# Reshaping a minibinder against FliT

Our target was FliT, a flagellar protein from Gilvimarinus. The site was a long, mostly helical surface, with hydrophobic patches lying among polar and charged side chains.

Here is the target: MTDDSTSGTADNSALARQFSLAIKASDELLQLASSERWQDFERQFRQRDALLQRIDAEVTGLLPLSEQDSVIISEKLKQLRELNDQILTVAERSKSAALGELAKDRSARKALAAYNKP

And here is the starting minibinder, 71 residues long: MKSARERIEEILAKMEEADEEGIDELLEEIEEILRSGKLDGEEVFFYRIRAKNQYYKLKFVRRFLRGEEAA

Backbone model:
């Protein structure tokens, strides 16, 4: 009990909290992408972009991070990357589904297939 | 002549190998193509998502991992 000296003094959580807000915004973006609410998604994406830009600027003033902060931030970055990958997966699936619907409606238009080649 | 889509894919690939200043320039290059009107609005939107996500991933990784070198 008396050896618990690290509690509350290493609580420089402003950066970690900002990353947590970016994670929450990304979860909301994933929900909007899953619902194909792309207009709302675009607005929220701009807001998250501004937040990430602020985080990037603040990180410069905090480098090098302590080992404890580095672990915390790395975990949050991992979560953020995983959400971003999921958002991209959903977006790609929606694009494929939309192309399939258009082909069905237009009796297999070849131009649509050409559009789909990266 | 490369399509706008092909140009963006090439720039995204270059971004993986670029240094910190390079990824800023490459992102701006992508944005110029997205604003050119050569892609449908839906494609512009999806490419912006990909470009921005990759940009910040690389930016943060380089900031945290490069601190040992860039100090």
């Amino acid at each position: 009990m008396t050896d618990d000296s690290t509690s509350g003094t290493a609580d420089n959580s402003a950066l970690a909290r900002q990353f947590s807000l970016a994670i929450k915004a990304s979860d909301e973006l994933l929900q909007l992408a899953s619902s194909e609410r792309w207009q709302d998604f675009e607005r929220q994406f701009r807001q998250r972009d501004a937040l990430l830009q602020r985080i990037d600027a603040e990180v410069t003033g905090l480098l090098p991070l302590s080992e404890q902060d580095s672990v915390i931030i790395s975990e949050k970055l991992k979560q953020l990357r995983e959400l971003n990958d999921q958002i991209l997966t959903v977006a790609e699936r929606s694009k494929s589904a939309a192309l399939g619907e258009l082909a069905k409606d237009r009796s297999a238009r070849k131009a649509l297939a050409a559009y789909n080649k990266p | 002549m490369k399509s706008a889509r092909e140009r963006i894919e090439e720039i995204l690939a270059k971004m993986e190998e670029a240094d910190e200043e390079g990824i800023d320039e490459l992102l701006e290059e992508i944005e110029e193509i997205l604003r050119s009107g050569k892609l449908d609005g839906e494609e512009v939107f999806f490419y912006r998502i990909r470009a921005k996500n990759q940009y910040y991933k690389l930016k943060f990784v380089r900031r945290f991992l490069r601190g040992e070198e860039a100090a």

Keep in mind that every structure and outcome was computed, and nothing was measured. Each candidate was made from the best design so far, which I'll call the parent, and ranked against it.

## K59N

Let's begin on the binder's third helix, where K59, which only grazed target D56, became asparagine. The candidate ranked far worse, with no reliable placement on the target. So faint a contact hardly explained that, though losing a positive charge or weakening the helix may have mattered.

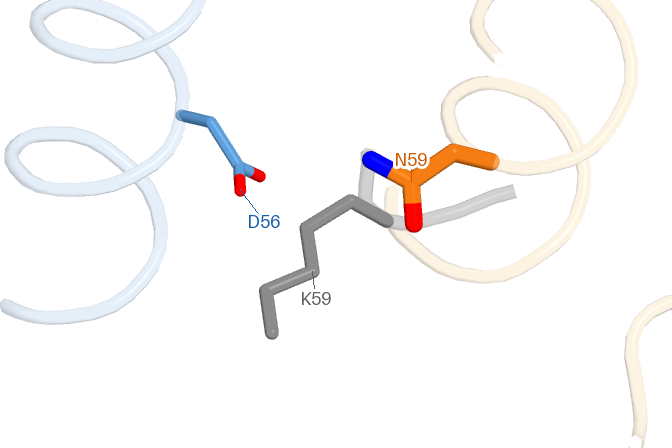
K59N beside target D56, with the old side chain gray, the new one orange and target residues blue. Here and below, any dashes link polar atoms that lie close in one sampled model; the description keeps to bonds found in a majority of the models.

## K57Q+R63K

Binder K57 lay against target R81, while binder R63 formed a salt bridge with target D56 and touched V59 and L63. This pair ranked better and became the parent. Both new residues kept those contacts, although binder F46 lost target W38. Perhaps glutamine relieved repulsion beside R81, but neither substitution was tested alone.

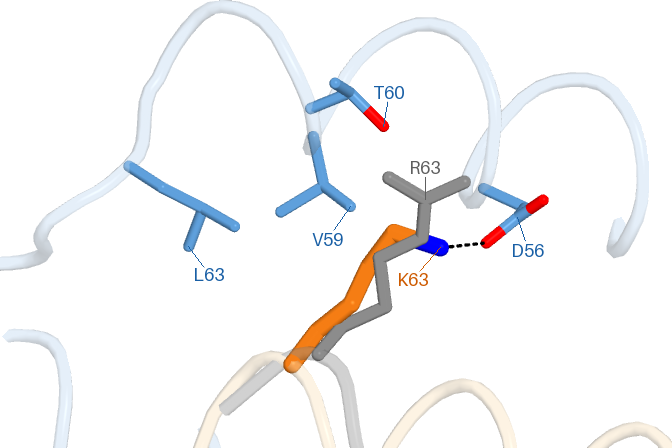
R63K with target D56, V59, T60 and L63.

## F60D+L65Y

Binder F60 nestled among target F19, L52, I55, D56 and L77, whereas binder L65 just brushed target S74. Replacing both gave a candidate that ranked far worse. No convincing complex emerged, plausibly because aspartate put a negative charge into a greasy pocket beside another acid.

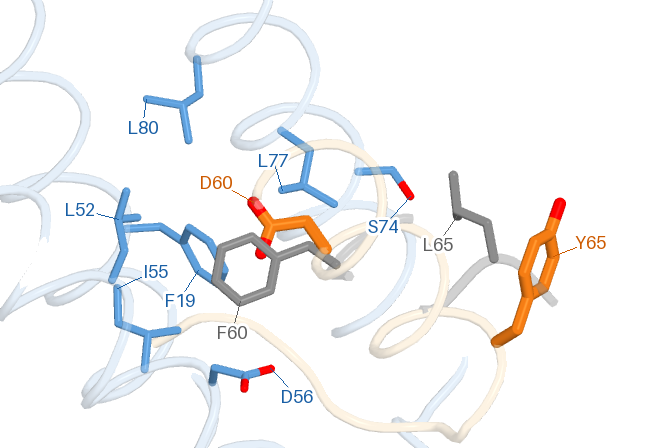
F60D+L65Y laid onto the parent's pose, near target F19, L52, S74 and L77.

## Y56R+K63R

Binder Y56 hydrogen-bonded to target D49 and Q53 and leaned on L52, while binder K63 paired with target D56. The result ranked far worse, its position uncertain. Arginine had already been accommodated at 63, so suspicion fell on losing the tyrosine.

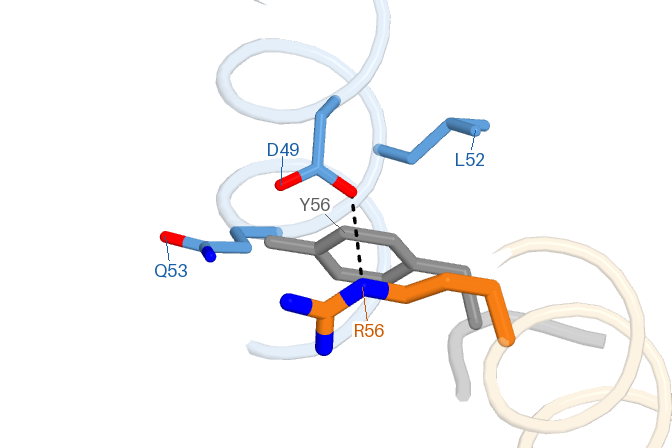
Y56R with target D49, L52 and Q53.

## F46N+I49K

Now move toward the start of the helix, where binder F46 touched target A91 and E92, and binder I49 met target F41 and F45. This candidate ranked far worse and could not be placed with confidence. Two polar replacements probably left hydrophobic surface poorly covered.

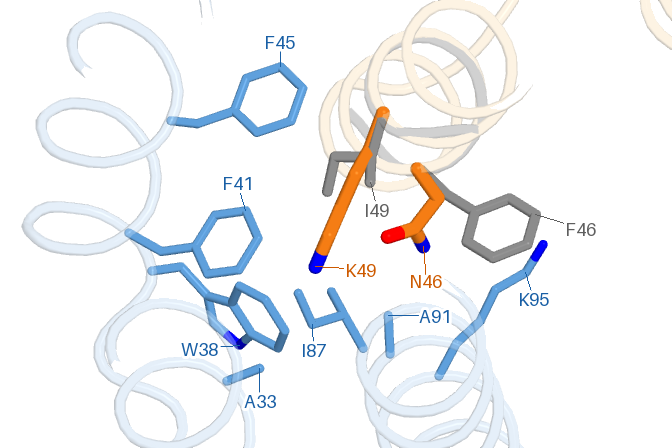
F46N+I49K laid onto the parent's pose, near target F41, F45 and A91.

## E43K+Y56F

Binder E43 had no steady partner, while binder Y56 hydrogen-bonded to target D49 and Q53. Together the substitutions ranked far worse, leaving no dependable pose. Phenylalanine lacks tyrosine's hydroxyl, a possible cause, but the charge reversal could also have contributed.

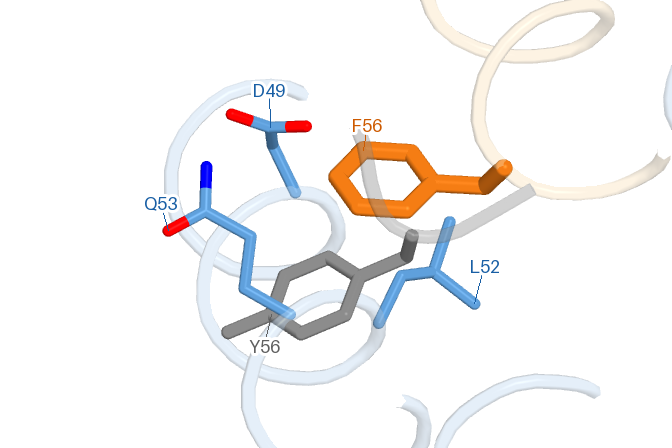
Y56F with target D49, L52 and Q53.

## E43S+F60Y

Here binder E43, without a regular contact, became serine, and binder F60 gained a hydroxyl in the pocket around target F19 and L77. The pair ranked far worse. With no trustworthy complex to inspect, I can only suggest that the pocket disfavored the added polarity or bulk.

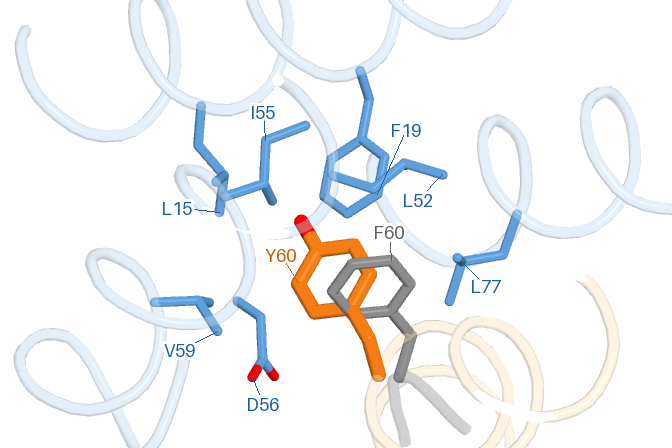
F60Y laid onto the parent's pose, among target F19, L52, I55 and L77.

## F46T+Y56F

This candidate replaced binder F46, beside target A91 and E92, and binder Y56, the partner of target D49 and Q53. It ranked far worse, and its placement was unresolved. A second setback involving Y56F pointed toward the hydroxyl, though again another substitution came along.

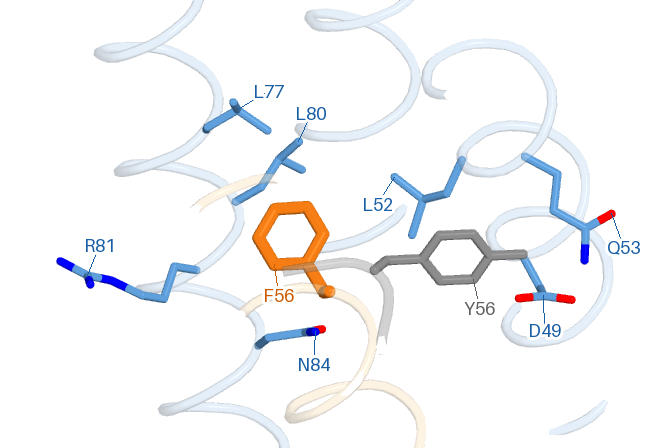
Y56F with target D49, L52, Q53 and nearby L80 and N84.

## I49L+K59R

Recall that binder I49 rested on target F41 and F45, and binder K59 scarcely reached target D56. These substitutions ranked about the same, so the parent stayed. Leucine added target I87 and L88, and arginine made a salt bridge with D56, but binder F46 lost target A91. Gains and losses may have cancelled.

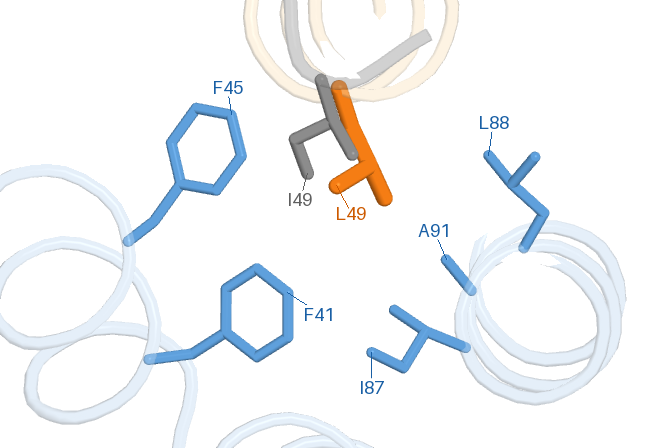
I49L with target F41, F45, I87 and L88.

## I49Y+Y56H

Next, binder I49, against target F41 and F45, changed along with binder Y56, against target D49, L52 and Q53. The candidate ranked far worse. Yet the new tyrosine added target R48, I87 and L88, and both it and binder N53 gained hydrogen bonds to target N84. Histidine kept a bond to D49 but lost the one to Q53. That loss, or crowding at 49, may have outweighed the additions.

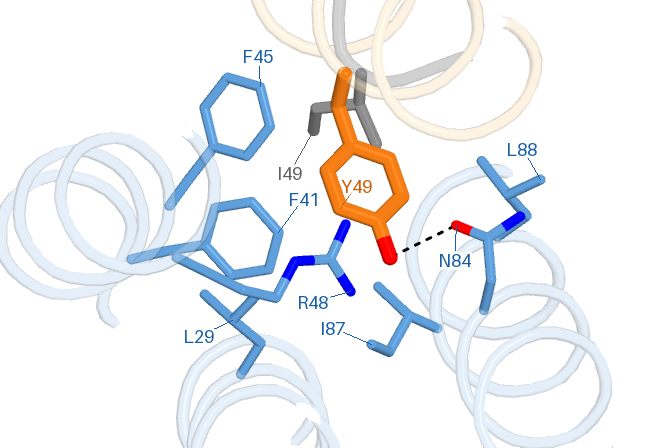
I49Y with target F41, F45, R48, N84, I87 and L88.

## F45Q+F60V

The binder's own F45 touched target W38, F41 and E42, and its F60 filled the pocket by target F19. Without those rings the design ranked far worse and had no credible pose. Glutamine was perhaps too polar, or valine too small.

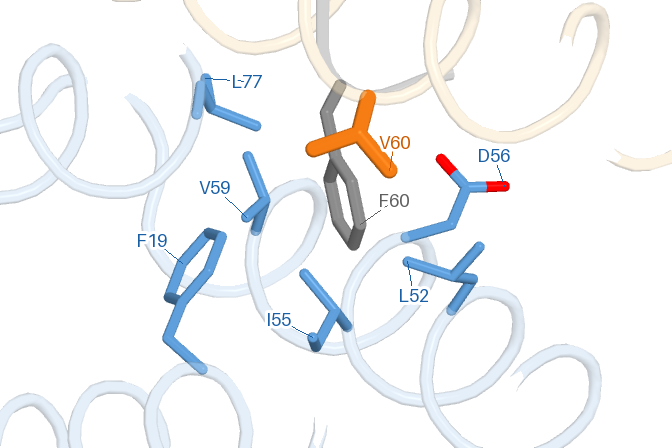
F60V with target F19, L52, I55 and L77.

## K52R+N53Y

Binder K52 lay across target F45 and formed a salt bridge with D49; binder N53 hydrogen-bonded to target R48 and touched N84. This pair ranked worse. Arginine kept the bridge, and tyrosine added target F45, I87 and L88, but the R48 bond vanished, as did binder Y56's bond to D49. Extra packing apparently did not compensate.

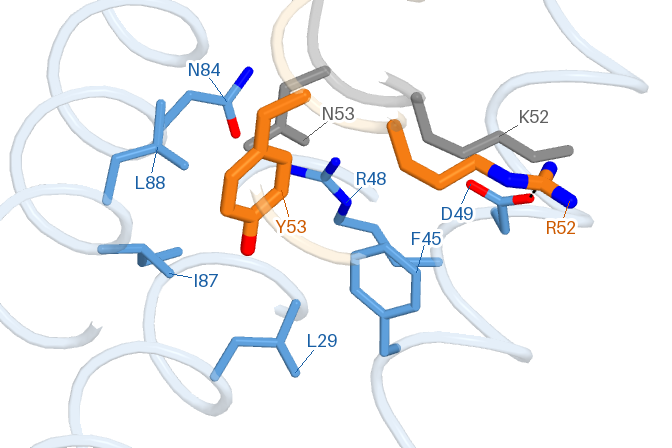
K52R+N53Y with target F45, R48, D49 and N84.

## K52H+F60N

Binder K52, paired with target D49, now became histidine, and binder F60, in the target's F19 pocket, became asparagine. The outcome was a far worse ranking, with no clear docking arrangement. Losing either the charge or the hydrophobic ring could have been responsible.

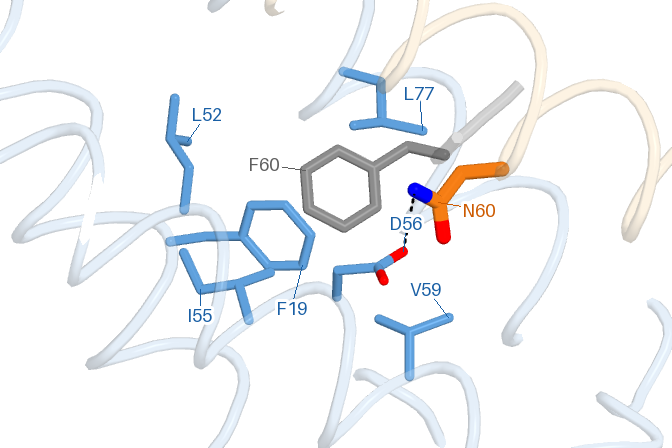
F60N with target F19, L52, I55 and L77.

## K52G+F64W

Binder K52 bridged to target D49, while binder F64 contacted target F19, V59, L63, L65, I73 and L77. Changing both ranked far worse and left the pose in doubt. Glycine cannot form that bridge and tends to loosen helices, and tryptophan may have been too bulky.

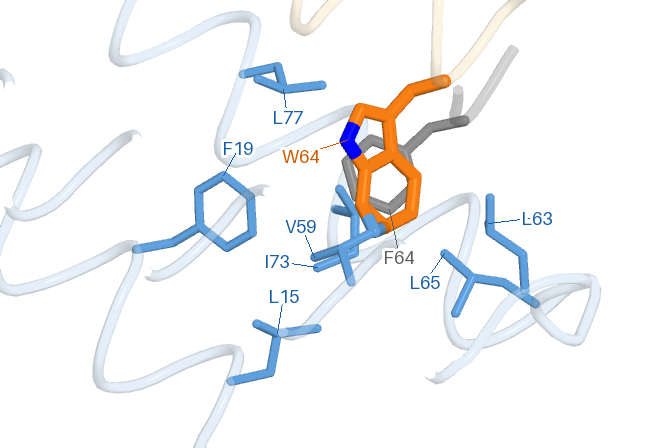
F64W with target F19, V59, L63, L65, I73 and L77.

## F64I

What about isoleucine alone at binder F64, on that broad patch around target V59 and I73? It ranked far better and became the parent. Isoleucine touched only target I73, but binder K63 gained target T60, and binder Y56 added a hydrogen bond to target D49's backbone. A smaller side chain may have let the helix settle more snugly.

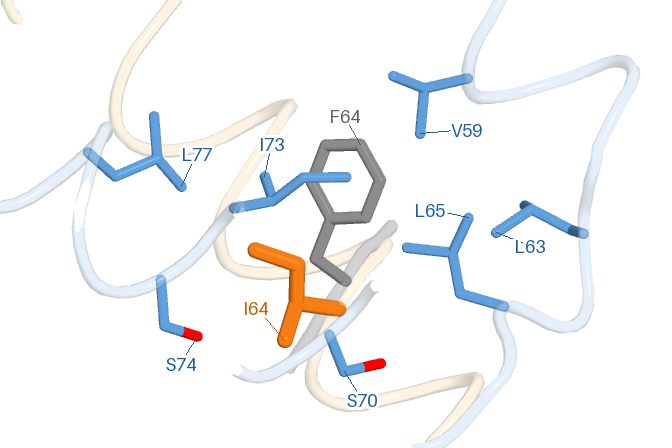
F64I with target V59, L63, L65, I73 and L77.

## F46L

In this parent, binder F46 rested against target A91, E92 and K95. Leucine left the ranking essentially unchanged and was not kept. It preserved those contacts, while binder F60 picked up target V59, so an aromatic ring seemed dispensable at 46.

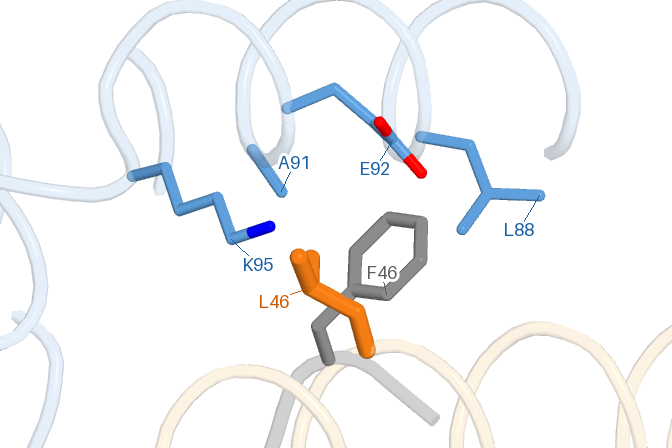
F46L with target L88, A91, E92 and K95.

## E42Q

Binder E42, near the beginning of the third helix, touched target A98. With glutamine the candidate ranked about level, and the parent remained. The contact persisted, suggesting that the charge mattered little.

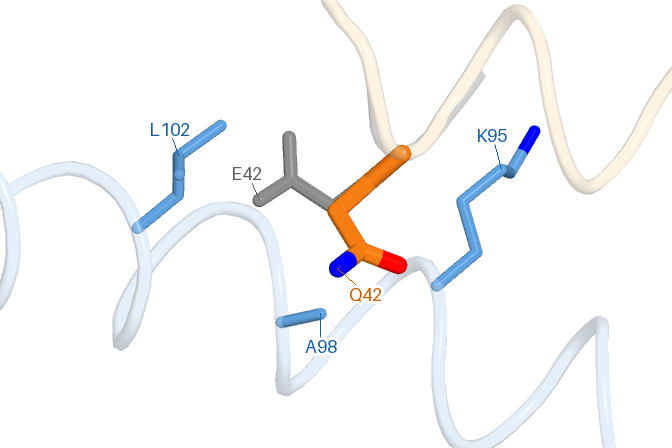
E42Q with target K95, A98 and L102.

## E42P+A71V

Binder E42, beside target A98, then became proline, and binder A71, a terminal residue without a steady partner, became valine. The pair ranked better and was carried forward. Proline touched target K95, A98, L99 and L102, and binder D40 gained target L102 and a salt bridge to R106. Valine found no lasting contact, so proline, often comfortable at helix starts, was the likelier contributor, though it was never tested alone.

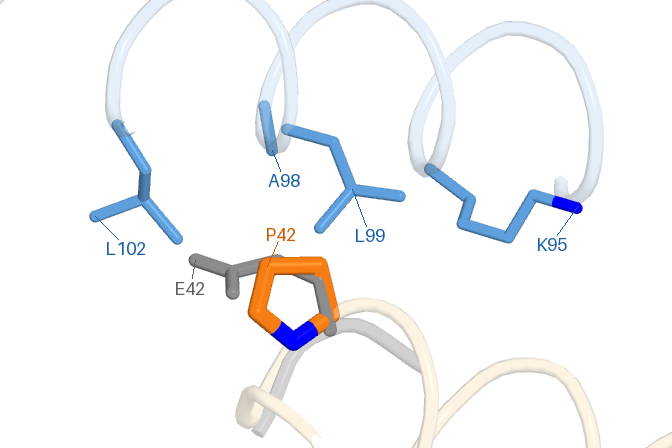
E42P with target K95, A98, L99 and L102.

## K52S

Binder K52 still lay on target F45 and paired with D49. Serine ranked far worse and was dropped. It kept the F45 contact but lost the salt bridge, which argued for a long, positive side chain here.

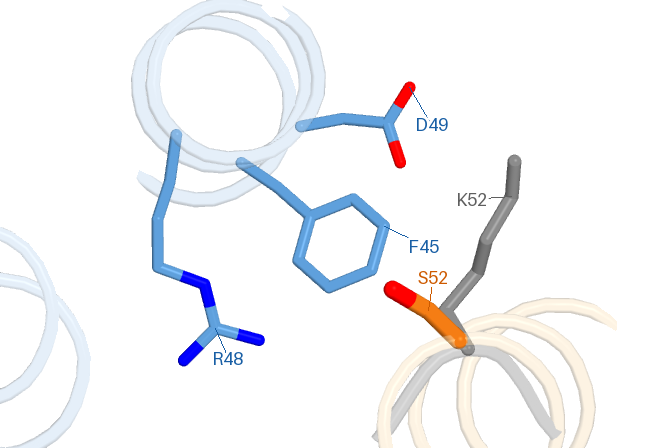
K52S with target F45, R48 and D49.

## The resulting design

The best design overall carried E42P+K57Q+R63K+F64I+A71V. It ranked far better than the start, with a confidently predicted interface.

Its sequence was: MKSARERIEEILAKMEEADEEGIDELLEEIEEILRSGKLDGPEVFFYRIRAKNQYYQLKFVRKILRGEEAV

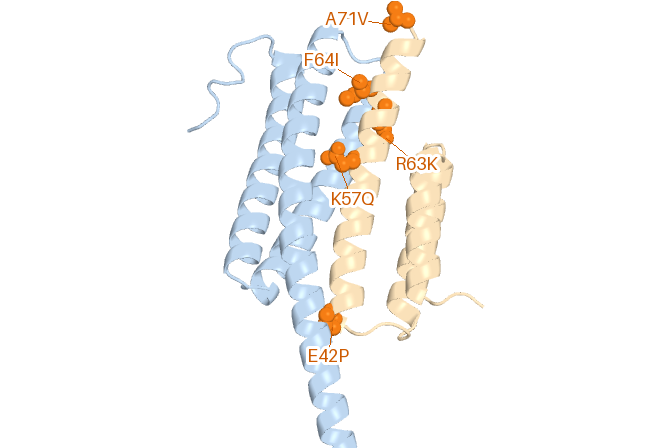
The whole final complex, with the target pale blue, the binder pale orange and side chains differing from the start as orange spheres.

## What this target asked of a binder

So what should you take home? The predictions favored a binder helix with hydrophobic F45, F46 and I49 toward one end, and F60 and a compact I64 toward the other. Leucine appeared acceptable at 46 and 49. In between, they favored a polar network, with positive K52 and hydroxyl-bearing Y56 facing target D49, and N53 bonding to target R48. At the edges, the preferred binder paired K63 with target D56 and D40 with target R106, and set P42 against target L99 and L102.

The predictions disfavored short, neutral residues at binder positions 52 and 59. They also disfavored every candidate that replaced Y56 or F60, or put polar residues at 45, 46 or 49, although those substitutions always came in pairs. And be wary of bulk for its own sake: the largest predicted gain came from a smaller side chain that touched less of the target.